Interviewer: The target is a HEAT repeat domain-containing protein from Gammaproteobacteria.

Target sequence: MIDDLDESSSILRLLVADSLKRWTDNALLGLLSEQDAIVRTAAARELQMRGGRDIFEKVQHLSGNENPETREIAAFILGQIGTPKMPFKDESLPTLLSLADDEDAGVRSATAAAFCHLCYESMPLNVEKCLIKLCSDSNESVRACAAYALGNSSGGKEVRILLEKLLAQEGVGEYAELGLEILEAKKNK

Starting minibinder: MTQKEFLRILDYLKEQKVPFTSVGNFAYIYGGKLAIEADTPDSKSKPYEEALADVKALVKKYKEENK

Backbone model:
Amino acid sequence: MIDDLDESSSILRLLVADSLKRWTDNALLGLLSEQDAIVRTAAARELQMRGGRDIFEKVQHLSGNENPETREIAAFILGQIGTPKMPFKDESLPTLLSLADDEDAGVRSATAAAFCHLCYESMPLNVEKCLIKLCSDSNESVRACAAYALGNSSGGKEVRILLEKLLAQEGVGEYAELGLEILEAKKNK
Amino acid sequence: MTQKEFLRILDYLKEQKVPFTSVGNFAYIYGGKLAIEADTPDSKSKPYEEALADVKALVKKYKEENK
Repeated sequence: MIDDLDESSSILRLLVADSLKRWTDNALLGLLSEQDAIVRTAAARELQMRGGRDIFEKVQHLSGNENPETREIAAFILGQIGTPKMPFKDESLPTLLSLADDEDAGVRSATAAAFCHLCYESMPLNVEKCLIKLCSDSNESVRACAAYALGNSSGGKEVRILLEKLLAQEGVGEYAELGLEILEAKKNK
Repeated sequence: MTQKEFLRILDYLKEQKVPFTSVGNFAYIYGGKLAIEADTPDSKSKPYEEALADVKALVKKYKEENK
């Protein structure tokens, strides 16, 4: 029964997502404050897929919201809006750099994930330095997300030494390992 | 699948330039034609090999449709 609910949850998410394709941009933006996580994440996904200037600007405005859950989902959306081309990368980076210093650990973790997506092809040095700092964050999830995201970095000596050091850290080590694997894969191409 | 395995599938999608979005432990691929999830402490998801096979089939379909 519990296993059936897990598979049913995935199907439910797909059904909700299909339904939301007919909703307006403004209605979807309104759903980002809903209590139901399936609804919030499905709305976020649809906004990411639609992209466009208007959605981008409204989501970027939400990154300054007083509610940390709203800032968090804004960071998630900014990380992939307009996928796979992500045409707003350069405009999003200053906003995400500010969110990397957010008081809320969920916001900082979402920001590290956003950098991982946005900077897949190339990572600016200021983003790399930001992720290096986040590898020492007080929150375990923030450290894990940052370690993984550094797989898309330049792979310089400082990054490699840091990731190797993190391998011993419980809860973080598997993400650091994946980051190192990504760096090695890029070196051999 | 584990979180590590899930992230490897996301890296594959990025490499293949297939549109996807992810929030937390799940991803919607190619406009929602496929969803994948990682295990959480409270739930189990599809085994990695099965999920990867589904993803590879979708990537092939995507590339055929977008030549």

Designer: Every structure and binding outcome here is a computer prediction, not a measurement.

Interviewer: The first variant combines D11N and K14I. What happens?

Designer: In the binder's first helix, D11 hydrogen-bonds to target Y148, while K14 hydrogen-bonds to target H117 and packs against Y120. Predicted binding is reduced, and no reliable pose emerges. Isoleucine cannot make lysine's side-chain hydrogen bond, which may matter, but either mutation could be responsible.

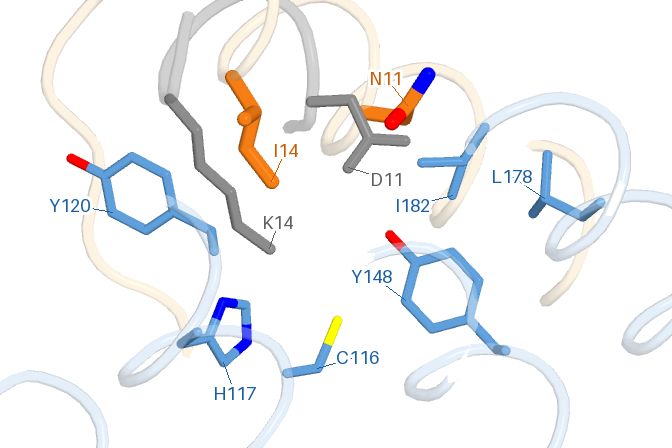
D11N and K14I near target H117, Y120 and Y148, with old side chains gray, new ones orange and target residues blue. Here and below, any dashes link polar atoms that lie close in one sampled model; some don't hold up in repeat predictions, and the text doesn't count them.

Interviewer: What about F20Q alone?

Designer: F20, in the binder's first strand, rests against target H117 and makes backbone hydrogen bonds to target Q80 and T83. The variant is predicted to bind far worse and has no dependable pose. Glutamine has the same backbone groups, so the ring probably matters for packing or for holding the strand in place.

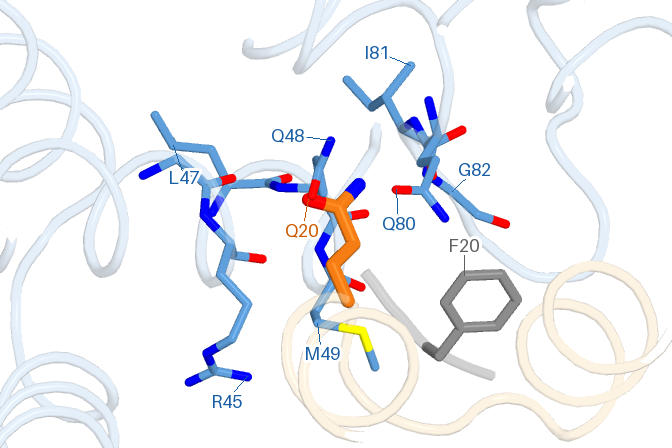
F20Q overlaid on the parent's pose, near target Q48, M49 and Q80.

Interviewer: And F20L together with R8K?

Designer: These replace that same ring and a first-helix arginine that forms a salt bridge with target E181. The pair scores far below the parent sequence, with no clear placement. Keeping hydrophobicity and charge is apparently insufficient. Leucine may be a poor substitute for a flat ring, though the lysine could contribute.

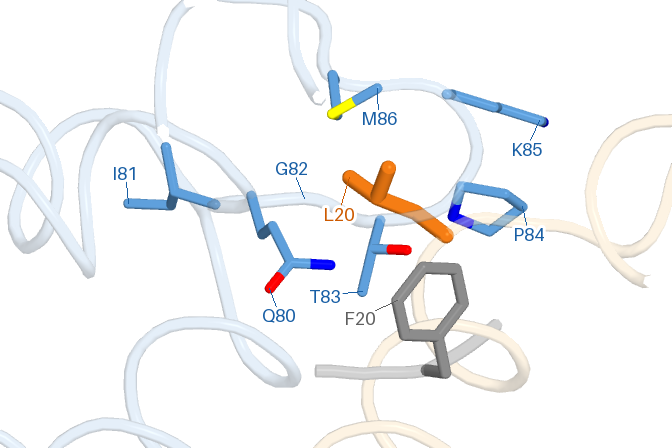
F20L overlaid on the parent's pose, near target Q80, T83 and P84.

Interviewer: Suppose F20Q comes with T21H?

Designer: The neighboring T21 lies against target R45, Q48 and M49. Predicted binding again falls sharply, leaving no trustworthy pose. F20Q alone already causes a large drop, so this says little about histidine.

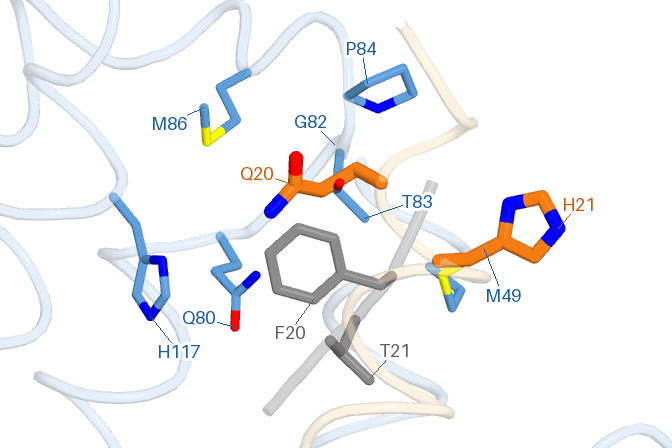
F20Q and T21H overlaid on the parent's pose, near target M49, Q80 and H117.

Interviewer: How do K14T and S43K fare?

Designer: K14 contacts target H117 and Y120, while the binder's loop residue S43 only grazes target D6. The combination is predicted to be harmful, and its pose is uncertain. Both replacements for K14 are short and branched, suggesting that reach matters, but neither comes alone.

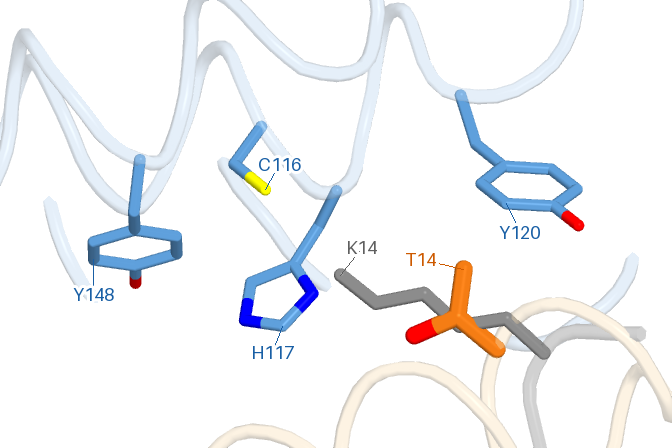
K14T near target H117 and Y120.

Interviewer: What do L7F and V23R do?

Designer: L7, in the first helix, packs against target Y148, Y175 and L178. V23, in the first strand, touches target T41. Predicted binding is improved, and this becomes the parent sequence.

F7 keeps the same partners, perhaps filling that aromatic patch more fully. R23 reaches target F76 and forms a salt bridge with target E72. The pair gains despite R23 approaching the positive target R40, and despite binder K14 losing its hydrogen bond and binder E15 its salt bridge to target K189. Either mutation could drive the gain.

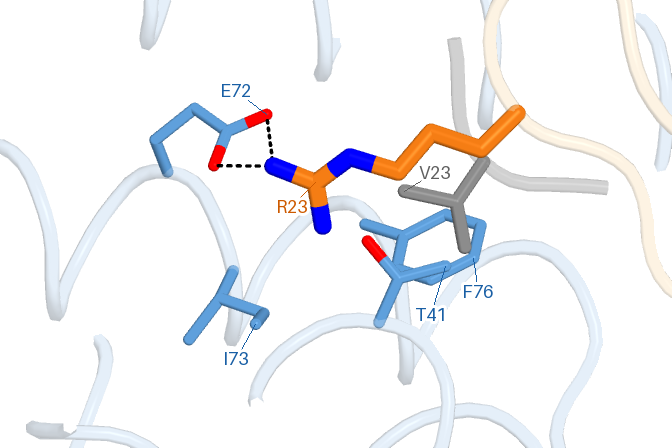
V23R near target T41, E72 and F76.

Interviewer: On that parent, what about R8E with E15M?

Designer: R8 pairs with target E181, and E15, also in the first helix, now just brushes target Y120. These mutations are predicted to diminish binding greatly, and no convincing pose remains. Placing a negative charge opposite a glutamate is the likelier cause, although methionine's effect is not isolated.

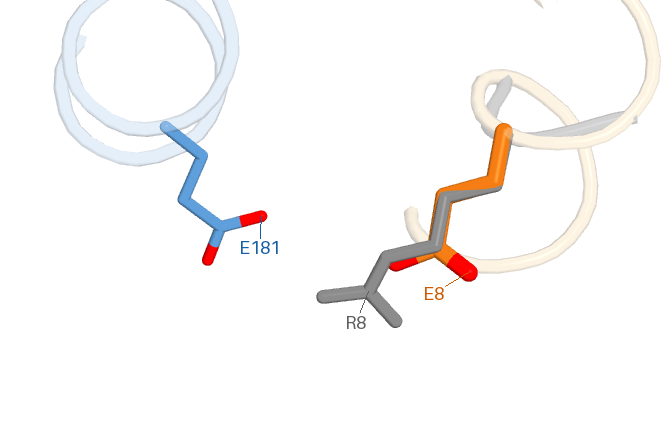
R8E overlaid on the parent's pose, near target E181.

Interviewer: And E15Q with V18A?

Designer: E15 skims target Y120, and V18, in the loop after the helix, skims target T83 and P84. Predicted binding is essentially unchanged, so the parent stays. The new residues make equally faint contacts, suggesting that neither position contributes much here.

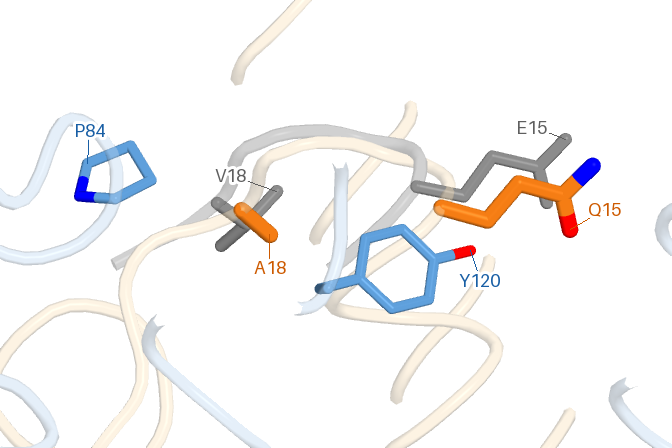
E15Q and V18A near target Y120 and P84.

Interviewer: What does D11Q do by itself?

Designer: D11 hydrogen-bonds to target Y148. Glutamine is predicted to bind better and is carried forward. It keeps that bond, adds one to target N152 and packs against target Y120 and I182, while binder K14 regains its bond to target H117. Extra length probably helps. The earlier asparagine also removes the charge but reaches no farther than aspartate.

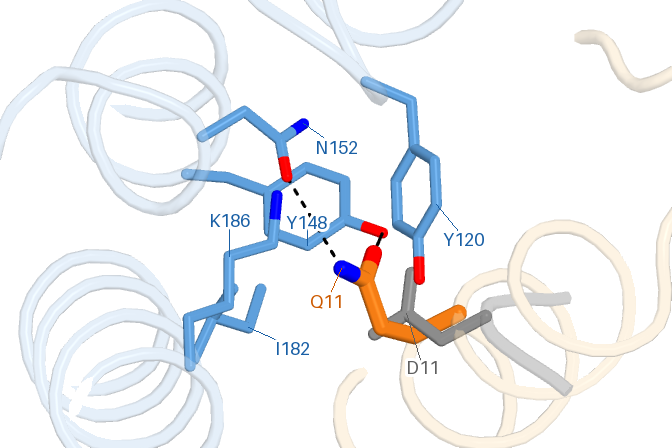
D11Q near target Y120, Y148, N152 and I182.

Interviewer: How about K17L and S22N?

Designer: The binder's loop residue K17 forms a salt bridge with target E121, and S22, in the first strand, hydrogen-bonds through its backbone to target Q80. Predicted binding is greatly reduced, with no settled pose. Leucine gives up the charge pairing and asparagine may crowd the strand, but their effects cannot be separated.

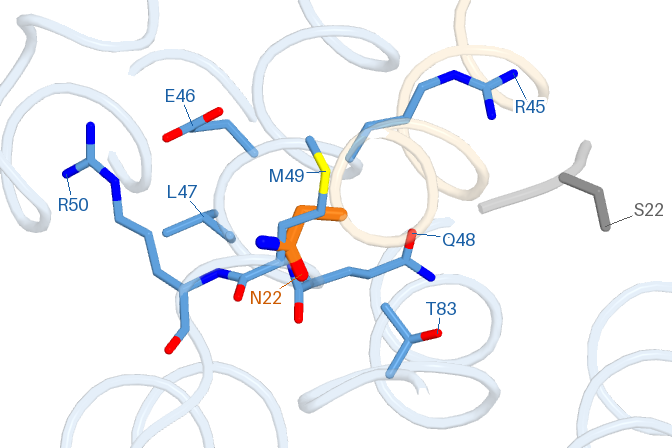
S22N overlaid on the parent's pose, near target R45, Q48 and M49.

Interviewer: What happens with K4N and K44H?

Designer: K4, early in the first helix, forms salt bridges with target E177 and E181. K44, in a binder loop, has no consistent target contact. This variant scores far below the parent and lacks a reliable pose. Losing the positive charge beside those glutamates seems the more plausible explanation.

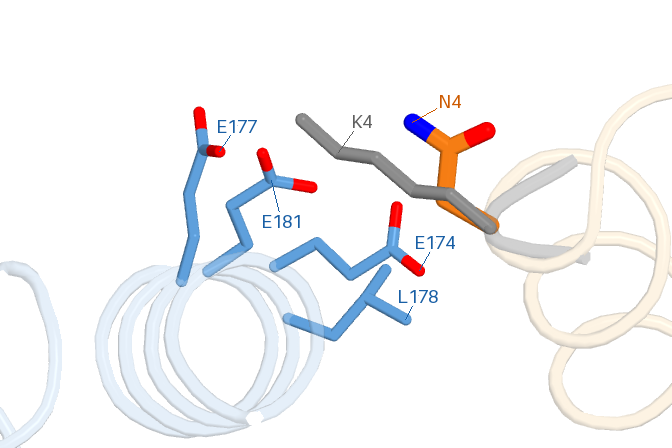
K4N overlaid on the parent's pose, near target E177 and E181.

Interviewer: And L10I with F26Q?

Designer: L10, in the first helix, lightly touches target Y148. F26, in the second strand, lies against target S10 and R13. Together the mutations are predicted to boost binding, and both join the parent sequence.

I10 grazes target H117 and Y148, and Q26 retains the R13 contact. Elsewhere, binder K14 gains a hydrogen bond to the backbone of target C116, binder P19 meets target M49, and binder A35 loosens from target L14. The mutated residues' own contacts do not explain the gain, which may reflect a small shift in seating.

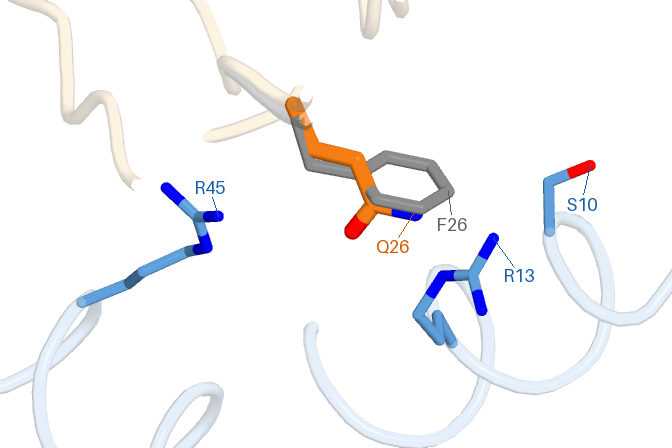
F26Q near target S10, R13 and R45.

Interviewer: What about F7V and Y28W?

Designer: F7 sits against target Y148, Y175 and L178, and Y28, in the second strand, against target L14 and R45. The variant is predicted to bind worse. W28 adds contacts with target R13 and A17, but V7 loses target Y175, and binder K14 loses its bond to target C116. Valine may underfill the patch that leucine and phenylalanine both span, though tryptophan could also be unfavorable.

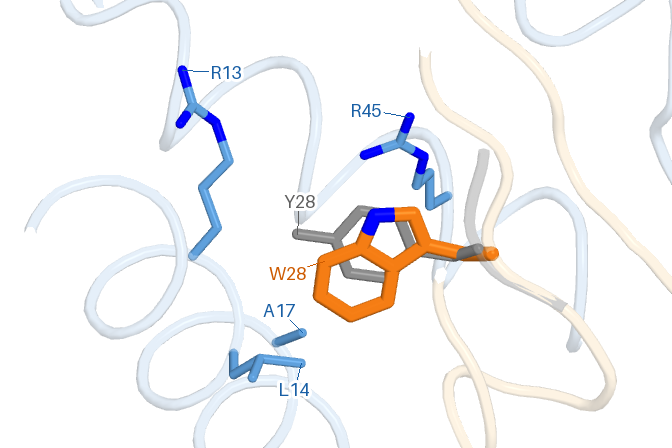
Y28W near target R13, L14, A17 and R45.

Interviewer: How do K4W and A35D compare?

Designer: K4 pairs with target E177 and E181, while A35, in the third strand, is marginally in contact with target L14. The pair is predicted to be very harmful. W4 packs against target E177 and L178 but makes no salt bridges, and D35 puts a charge near the hydrophobic L14. Binder P19, R23 and Y28 also lose contacts. Both variants that neutralize position 4 fare poorly, suggesting its charge matters, although each carries another mutation.

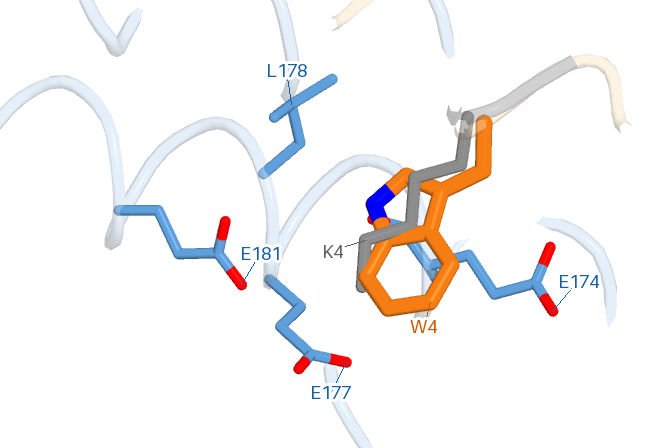
K4W near target E177, L178 and E181.

Interviewer: And V18I?

Designer: V18 only brushes target T83 and P84. The mutation is predicted to be harmless, with no real gain, so it is not kept. Isoleucine makes the same light contacts. Like the earlier alanine, it suggests a tolerant position.

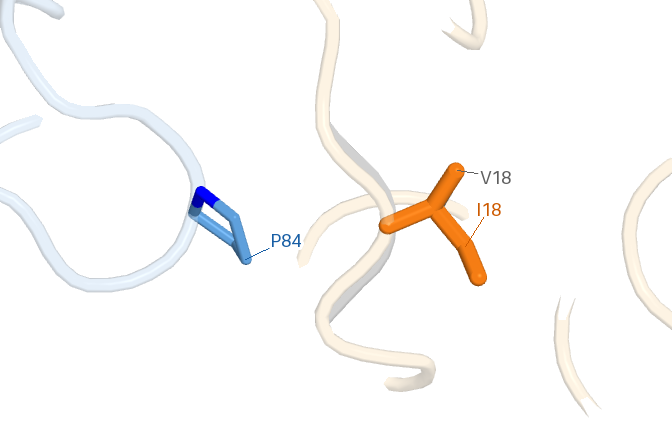
V18I near target P84.

Interviewer: Which design is best overall?

Designer: The one carrying L7F, L10I, D11Q, V23R and F26Q. It has a confidently modelled interface and is predicted to bind far better than the starting design.

Best sequence: MTQKEFFRIIQYLKEQKVPFTSRGNQAYIYGGKLAIEADTPDSKSKPYEEALADVKALVKKYKEENK

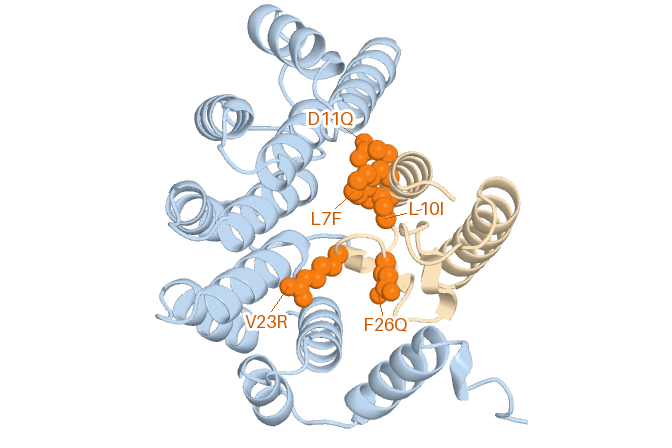
The final complex, with the target pale blue, the binder pale orange and side chains that differ from the start as orange spheres.

Interviewer: What does this target want from a binder?

Designer: Along the binder's helix, the predictions favor positive residues at 4 and 8 facing target E177 and E181, and a large hydrophobic residue at 7 against target Y148, Y175 and L178. They also favor glutamine at 11 reaching target Y148, and lysines at 14 and 17 for target H117 and E121.

Along the strand, they favor phenylalanine at 20, backbone hydrogen bonds to target Q80 and T83, and arginine at 23 beside target E72. Binder positions 15 and 18 appear more forgiving, and 26 needs no ring.

They argue against replacing binder F20, removing positive charge opposite the target's glutamates, or shrinking binder residues 7 and 14. The evidence is clearest for positions 11 and 20, where single mutations isolate the effect.